Nanobody replacements against a SelB C-terminal domain-containing protein

The target is a SelB C-terminal domain-containing protein from Methylobacterium.

Target sequence: MLNILTTFIGNLWAEFDPARNESEAARRLEQVFRRAGLSPPDEAEAIGRDVRRREALTYLVGAGTVIRAVDRVQRRAVLFHREAVATAKSRLIDAFPTARTAETGFLAREAGATLGISRKFSIPLLEHLDATGFTRRAGDRRVIVALEPGRAVPDAG

Starting nanobody, numbered sequentially rather than by an antibody scheme: QVQLVETGGGLVQPGGSLKLSCAASGSISSFYNVGWYRQAPGKQRELVATMFRDGVINSEDSVKGRFTISRDNAKNTVYLQMNSLKPEDTAVYYCNAVDVRGGIKQYWGQGTQVTVSS

In silico complex, binder last:
């Protein structure tokens, strides 16, 4: 049912299909975060003052494609593509196969070194992994919940 | 015990280029990742670029497009090609390697000074 409108200003409605333009803006913005991996641009850099980019980001976060992870201490959000978070989980399991008890868990700085990212990115990522049940804090260390004896793995976002 | 030795630092004008080298005393193909960090006076050490064993690279936004990490496994050497250098790139640059075989271990070089000034 999508037809070219013949009434007037086509440039206000690029190709007379606003849904297509919003979809394209969201796809382009997603690629920015996908390519950035675990070192994404901050929100201001990604969207600037562009209303379409702000709406695209809202959509991507609501859809779960982009994950808003918050460093509770610095009160700073980092926007990770969900594939980057999935890769991080895989690398943590690979690097810390013994992180199943409070005594054998990994430290935040060890996770940062293993993932090859600075604290600006590793802290909000780890707090997100805690909040979604992939990891659990045990003092200064974290355990990987799937590796704990006898525990079911929560569904991770 | 693995030793890492950085070379290639120096004084360079803005817009210039340098290539840093990091010679490892052991096989670099065995490390989980290798990378470069830098520390400017009065600041904390920060990531520049990391390369994983599978070749995946992660770089800081401030150096993307200007700095390239690479390695030569036969020479057990990691490189950082730095182009379009800016005064804010002035720092001591450190080579880093992470080994997870038998528990996590990190190895650091002593660092090499890079100064970007007219």
């Amino acid at each position: 049912m999508l037809n070219i409108l013949t009434t007037f200003i086509g440039n206000l409605w690029a190709e007379f299909d606003p849904a297509r333009n919003e979809s394209e803006a969201a796809r382009r913005l997603e690629q920015v975060f996908r390519r950035a991996g675990l070192s994404p641009p901050d929100e201001a850099e990604a969207i600037g003052r562009d209303v379409r980019r702000r709406e695209a980001l809202t959509y991507l976060v609501g859809a779960g494609t982009v994950i808003r992870a918050v460093d509770r201490v610095q009160r700073r959000a980092v926007l990770f593509h969900r594939e980057a978070v999935a890769t991080a989980k895989s690398r943590l399991i690979d690097a810390f196969p013994t992180a199943r008890t409070a005594e054998t868990g990994f430290l935040a700085r060890e996770a940062g070194a293993t993932l090859g990212i600075s604290r600006k990115f590793s802290i909000p990522l780890l707090e997100h992994l805690d909040a979604t049940g992939f990891t659990r804090r045990a003092g200064d260390r974290r355990v990987i919940v799937a590796l704990e004896p006898g525990r079911a793995v929560p569904d991770a976002g | 015990q693995v030793q890492l030795v950085e070379t290639g630092g120096g004084l360079v004008q803005p817009g210039g280029s340098l290539k840093l080298s990091c010679a490892a005393s052991g096989s670099i193909s065995s490390f989980y990742n290798v990378g470069w960090y830098r520390q400017a006076p009065g600041k904390q050490r920060e990531l520049v670029a990391t390369m994983f064993r599978d070749g995946v690279i992660n770089s800081e936004d401030s150096v993307k497009g200007r700095f390239t990490i690479s390695r030569d496994n036969a020479k057990n050497t990691v490189y950082l090609q730095m182009n379009s250098l800016k005064p804010e790139d002035t720092a001591v640059y450190y080579c880093n390697a992470v080994d997870v075989r038998g528990g996590i271990k990190q190895y650091w070089g002593q660092g090499t000074q890079v100064t970007v000034s007219s």

Every structure and binding effect described here is a computational prediction, not a measurement.

Mutant 1. Problem: Is the binder with Phe52Tyr and Val56Ile better than, worse than or tied with the starting sequence? Solution: Predicted to be far worse. In the binder's CDR2 loop, Phe52 rests against target Arg91 and Leu115, while Val56 only grazes Arg91. The added hydroxyl may suit that partly greasy surface poorly, but the mutant has no reliable bound model to confirm this. The starting design remains the parent sequence, the best so far and the base for further replacements.

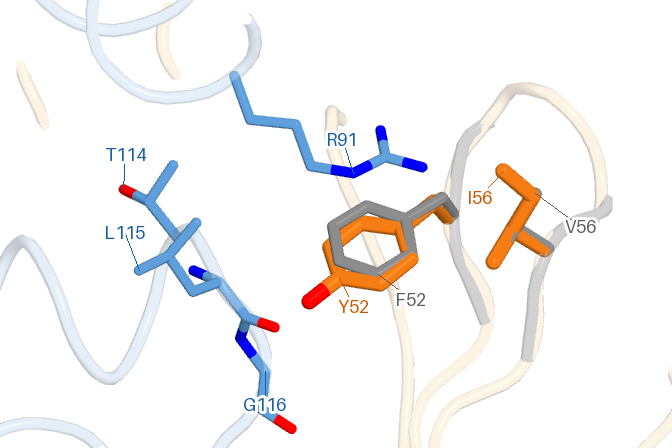
Phe52Tyr and Val56Ile overlaid on the parent pose, with old side chains gray, new ones orange, and target Arg91, Thr114, Leu115 and Gly116 blue. These views use one predicted model apiece and draw its polar contacts as dashes; the text follows the consensus of the predictions, so the two can differ.

Mutant 2. Problem: Is the mutant with Tyr32Val and Ser59Gln an improvement over the parent sequence? Solution: Yes, a predicted improvement, and both replacements carry forward. In CDR1, Tyr32 hydrogen-bonds to the backbone of target Arg91 and lies against Arg91 and Thr114, whereas the smaller valine merely brushes Thr114. Binder position 59 skims target Ser39 with either side chain. These contacts do not explain the gain.

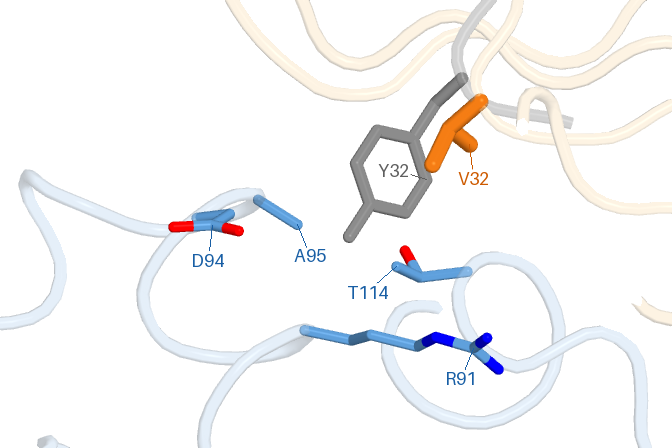
Tyr32Val beside target Arg91, Asp94, Ala95 and Thr114.

Mutant 3. Problem: Do Thr50Asn, Val56Leu, Val100Leu and Ile104Val strengthen the binder's hold on the target? Solution: No, predicted binding gets much weaker. In the parent sequence, Thr50 hydrogen-bonds to the backbone of target Gly116, while CDR3 residues Val100 and Ile104 meet target Ala95 and Glu110, respectively. The mutant cannot be placed with confidence. Although each replacement keeps its chemical class, the altered shapes may spoil a close fit.

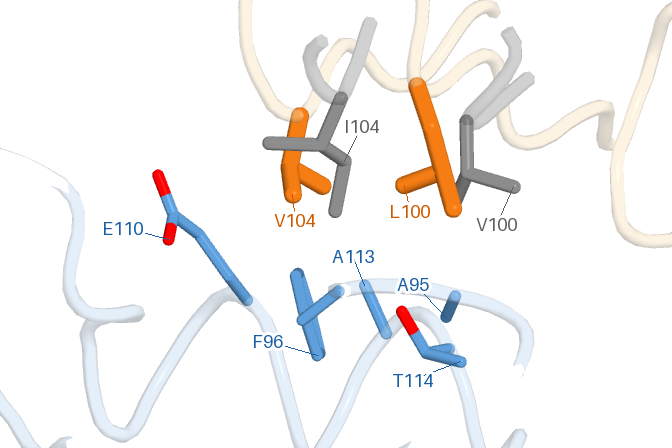
Ile104Val and Val100Leu near target Ala95, Phe96 and Glu110.

Mutant 4. Problem: Does the mutant with Thr50Ala, Phe52Tyr, Asp54Ala and Gln106Met outperform the parent sequence? Solution: No, it is predicted to underperform badly, with no dependable bound structure. Alanine can supply neither the salt bridge from binder Asp54 to target Arg91 nor the hydroxyl of binder Thr50 beside target Gly116. Either loss could matter, but so could the other two replacements.

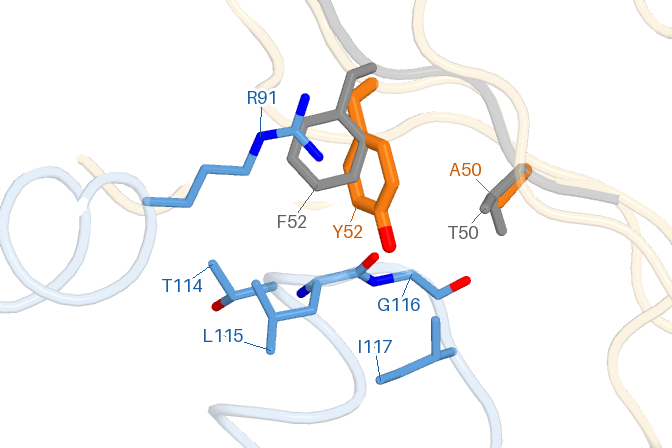
Phe52Tyr and Thr50Ala overlaid on the parent pose, near target Arg91, Leu115 and Gly116.

Mutant 5. Problem: Would adopting Val32Ile, Asn33Val, Asp54Ser and Gln106Ala improve the binder? Solution: No, a large predicted setback. Binder Asn33 hydrogen-bonds to the backbone of target Ala113 and Thr114, which a valine side chain cannot do. Serine also removes the charge facing target Arg91, and alanine shortens the reach toward Ala113. The mutant's placement is uncertain, plausibly because several supports disappear together.

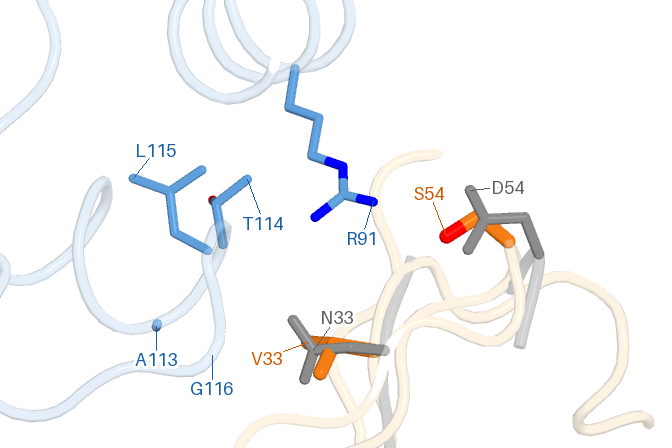
Asn33Val and Asp54Ser overlaid on the parent pose, near target Arg91, Ala113 and Thr114.

Mutant 6. Problem: Do Asn33Glu, Thr50Glu, Val98Met and Ile104Leu affect binding? Solution: They seem to: computed binding weakens sharply, and no convincing complex emerges. Binder Asn33 and Thr50 both hydrogen-bond to the target backbone in the parent sequence. Glutamate is longer, ordinarily cannot donate a hydrogen bond and is costly to bury, so it may suit neither site. The two hydrophobic replacements cannot be judged separately.

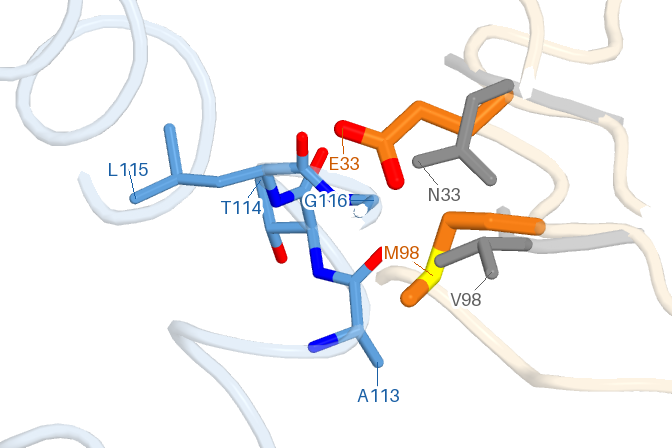
Asn33Glu and Val98Met overlaid on the parent pose, near target Ala113 through Gly116.

Mutant 7. Problem: Which tag fits Asn33Leu with Asn58Thr against the parent sequence: better, worse or tie? Solution: Worse, by a wide predicted margin. Leucine is close to asparagine in size but lacks the amide, which probably provides binder Asn33's bonds to the target backbone. Binder Asn58 leans on target Ile117, where a shorter, branched threonine might fit differently. Without a trustworthy model of the mutant, either explanation remains possible.

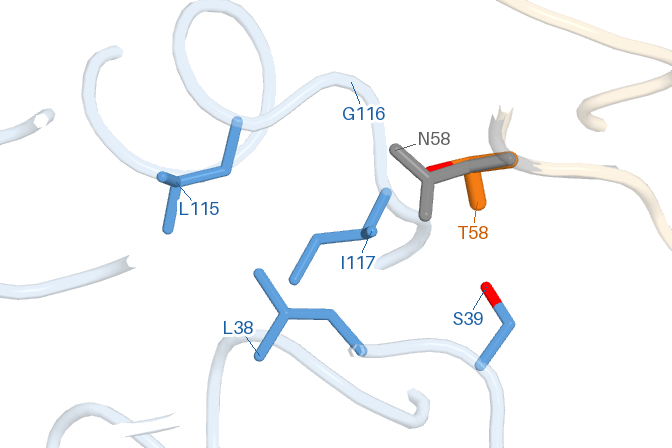
Asn58Thr overlaid on the parent pose, near target Ser39, Gly116 and Ile117.

Mutant 8. Problem: Is the mutant with Thr50Tyr, Phe52Ile, Ile104His and Gln106Met an improvement over the parent sequence? Solution: No, it is a long step backward in the prediction, and its binding geometry is unresolved. A bulky tyrosine may not fit where binder Thr50 lies against target Gly116. The binder also loses its ring beside target Arg91 and Leu115 and brings a more polar side chain to the Glu110 contact.

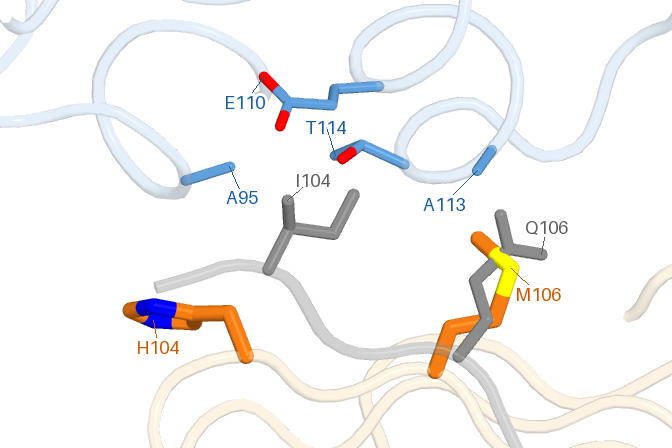
Ile104His and Gln106Met overlaid on the parent pose, near target Glu110, Ala113 and Thr114.

Mutant 9. Problem: Do Val32Gln and Phe52Glu strengthen the binder's grip? Solution: No, modelled binding gets far weaker. Binder Val32 hardly reaches the target, whereas Phe52 covers target Arg91 and Leu115. Glutamate might seem a natural partner for arginine, but it gives up a broad nonpolar face and adds a negative charge near binder Asp54. That makes it the likelier culprit, though the new contacts cannot be established.

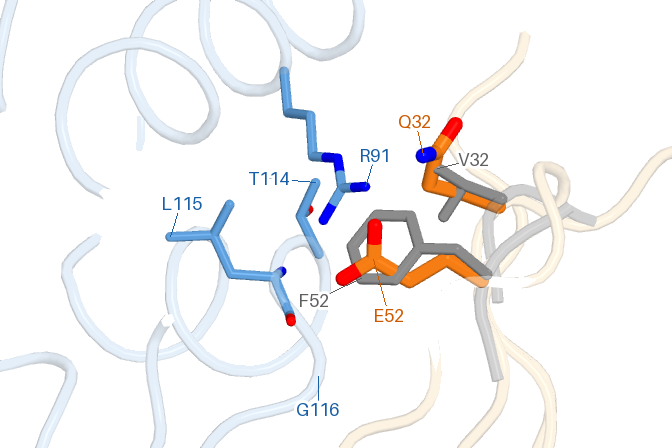
Phe52Glu and Val32Gln overlaid on the parent pose, near target Arg91, Thr114 and Leu115.

Mutant 10. Problem: Does the mutant with Val32Ala, Asn33Glu, Val56Ser and Gln106Arg outperform the parent sequence? Solution: No, it is expected to underperform severely, and it finds no clear position on the target. The binder's two valines make only glancing contacts. Suspicion therefore falls more on disturbing Asn33's bonds to the target backbone, or on placing a long, charged arginine where Gln106 meets the small, nonpolar target Ala113.

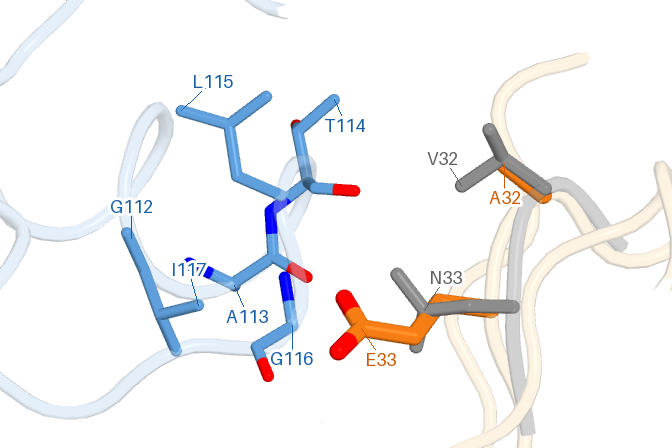
Asn33Glu and Val32Ala overlaid on the parent pose, near target Gly112 through Ile117.

Mutant 11. Problem: Would swapping the parent sequence for the mutant with Gln59Ser and Ile104Ala improve binding? Solution: No, a major predicted setback, with no reliable bound arrangement. Serine restores the starting residue at a binder position that only skims target Ser39. Alanine removes most of the side chain that binder Ile104 lays against target Glu110, so lost CDR3 packing is the more plausible cause.

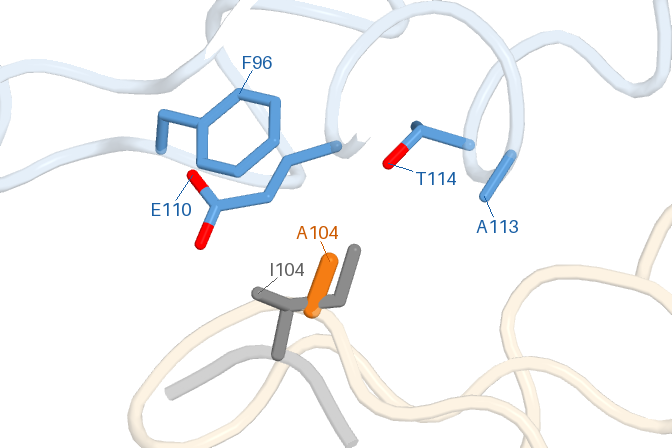
Ile104Ala beside target Phe96, Glu110, Ala113 and Thr114.

Mutant 12. Problem: Do Thr50Val and Asp54Asn change how well the binder binds? Solution: They appear to: predicted binding weakens greatly. Both replacements preserve shape while changing chemistry. Valine lacks the hydroxyl available to the backbone of target Gly116, and asparagine lacks the charge for a salt bridge with target Arg91. The mutant's contacts are uncertain, but the result suggests that shape alone is insufficient at one or both positions.

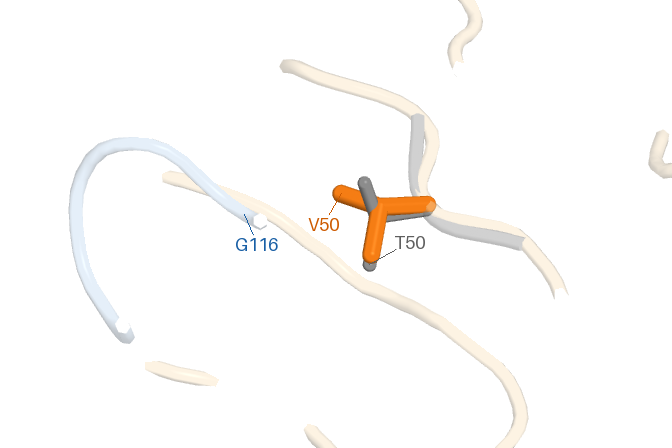
Thr50Val overlaid on the parent pose, beside target Gly116.

Mutant 13. Problem: Does Phe52Ile with Ile104Val rate as better, worse or a tie? Solution: Far worse, as computed, and without a credible docked structure. Both binder positions stay hydrophobic but shrink, one facing target Arg91 and Leu115 and the other target Glu110. Being greasy is apparently not enough, and at least one site seems to need a particular size or shape.

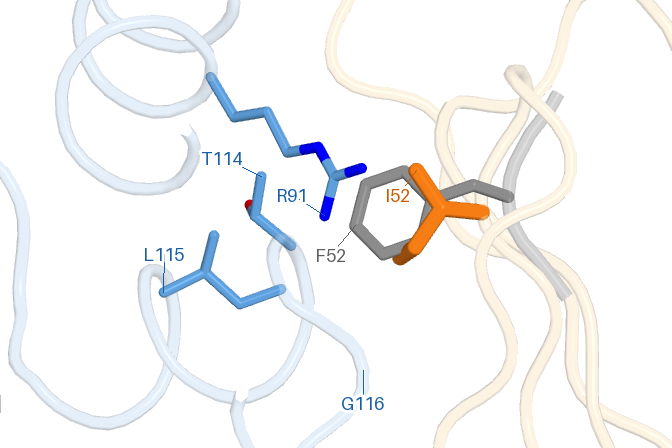
Phe52Ile beside target Arg91, Thr114, Leu115 and Gly116.

Mutant 14. Problem: Is the mutant with Phe52Lys, Asp54Asn, Asn58Thr and Val98Phe an improvement over the parent sequence? Solution: No, predicted binding takes a large step backward. Beside target Arg91, the binder gains a positive charge and loses a negative one, which could turn attraction into repulsion. Phenylalanine may also crowd the spot where binder Val98 meets target Ala113. The modelled complex is too uncertain to test either idea.

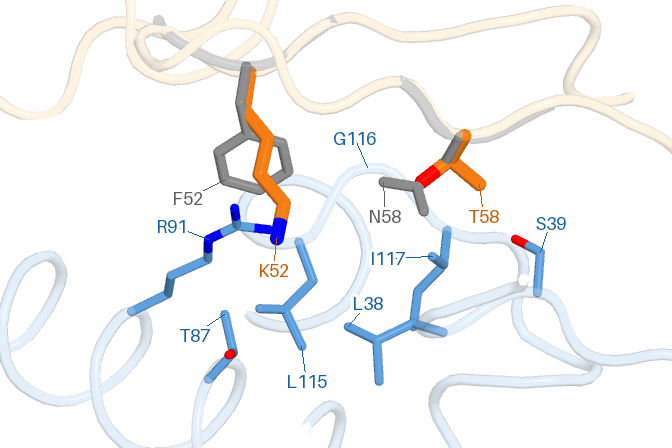
Asn58Thr and Phe52Lys overlaid on the parent pose, near target Ser39, Arg91, Leu115 and Ile117.

Mutant 15. Problem: Do Phe52Leu and Asn58Gly tighten the binder's hold? Solution: No, binding is predicted to be much weaker, with no settled orientation. Leucine cannot reproduce the flat ring lying against target Arg91 and Leu115. Glycine removes the side chain next to target Ile117 and makes the backbone more flexible, so together they may loosen the fit of CDR2.

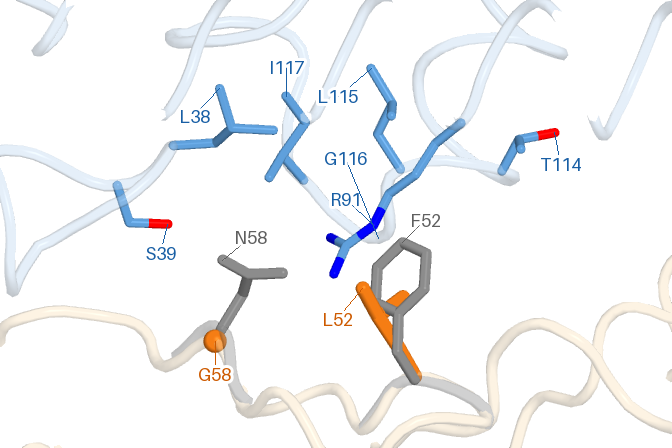
Phe52Leu and Asn58Gly overlaid on the parent pose, near target Ser39, Arg91, Leu115 and Ile117.

Mutant 16. Problem: Does the mutant with Val56Glu, Gln59Thr, Val98Met and Gln106Val outperform the parent sequence? Solution: No, it falls far short in the prediction and cannot be reliably positioned. Binder Val98 and Gln106 both rest on target Ala113, and lengthening one while shortening the other may upset that fit. Any attraction between the new glutamate and target Arg91 is evidently too little to rescue the combination.

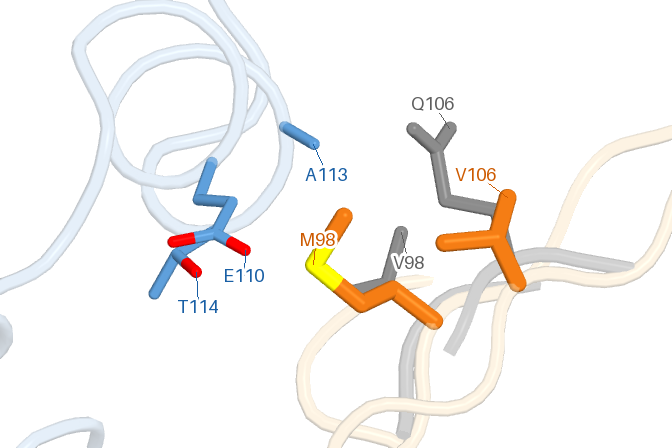
Val98Met and Gln106Val overlaid on the parent pose, near target Glu110, Ala113 and Thr114.

Mutant 17. Problem: Would adopting Val32Tyr and Ile104Phe improve on the parent sequence? Solution: Yes, a predicted improvement, and both carry forward. Where binder Ile104 meets only target Glu110, phenylalanine spans Phe96, Glu110 and Ala113. The restored Tyr32 exchanges valine's faint contact for a hydrogen bond to the backbone of target Arg91 and packing against Ala95 and Thr114. The two rings' wider coverage plausibly outweighs the accompanying loss of binder Thr50's hydrogen bond to target Gly116, though neither can be credited alone.

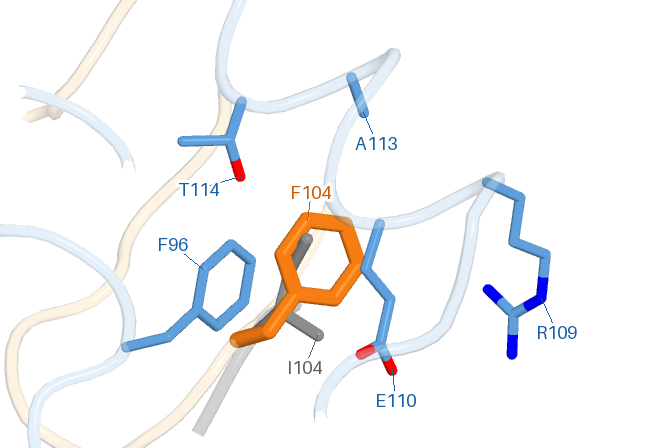
Ile104Phe beside target Phe96, Arg109, Glu110, Ala113 and Thr114.

Mutant 18. Problem: Do Tyr32Phe, Ile57Thr, Gln59Ser and Val100Thr affect binding? Solution: They seem to: predicted binding improves, and all four are kept. Binder Phe32 gives up tyrosine's hydrogen bond but nestles against target Arg91, Asp94, Ala95 and Thr114. Binder Thr100 keeps valine's contact with Ala95, position 59 still skims target Ser39, and position 57 has no lasting target contact before or after. A snugger ring is a reasonable explanation, but the four effects are not separated.

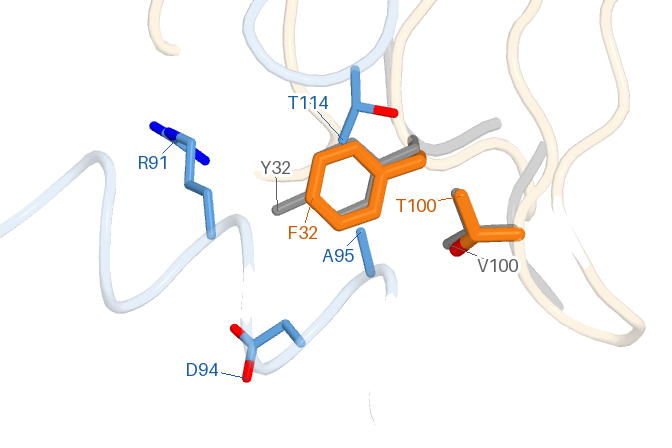
Tyr32Phe and Val100Thr beside target Arg91, Asp94, Ala95 and Thr114.

Mutant 18 is the best design overall, with a confidently modelled interface and predicted binding far better than the starting nanobody's. Its net replacements are Tyr32Phe, Ile57Thr, Val100Thr and Ile104Phe.

Final sequence: QVQLVETGGGLVQPGGSLKLSCAASGSISSFFNVGWYRQAPGKQRELVATMFRDGVTNSEDSVKGRFTISRDNAKNTVYLQMNSLKPEDTAVYYCNAVDTRGGFKQYWGQGTQVTVSS

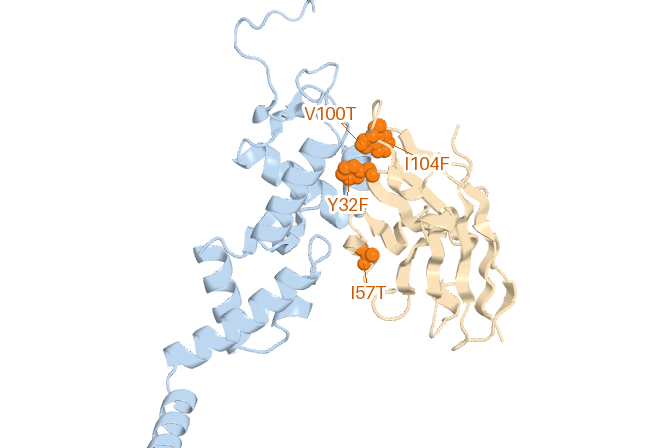
The whole final complex, with the target pale blue, the binder pale orange and side chains that differ from the start as orange spheres.

Against this target, the predictions favor phenylalanine at three binder positions, facing a largely helical surface. Phe32 covers target Arg91, Asp94, Ala95 and Thr114; Phe52 covers Arg91 and Leu115; and Phe104 covers Phe96, Glu110 and Ala113. Position 32 has some latitude, since valine and tyrosine also appear in improved mutants.

Around these rings, the predictions favor short polar side chains on the binder: Asn33 for the backbone of target Ala113 and Thr114, negatively charged Asp54 for target Arg91, and Asn58 for target Ser39 and the Gly116 backbone. Compact residues complete the fit, with Thr50 against target Gly116, Val98 against Ala113, and threonine or valine at 100 against Ala95. From the binder's framework, Leu47 rests on target Gly116 and Ile117, and Lys64 hydrogen-bonds to the backbone of target Ser39. Binder Asp61 sits near the like-charged target Glu45, a possible repulsion that remains untested.

The predictions disfavor combinations that replace binder Asn33, Thr50, Phe52 or Asn58, neutralize Asp54, enlarge Val98 or shrink position 104, even when the change looks conservative. Because every mutant carries several replacements, these preferences are inferred from combinations and are not established for any position alone.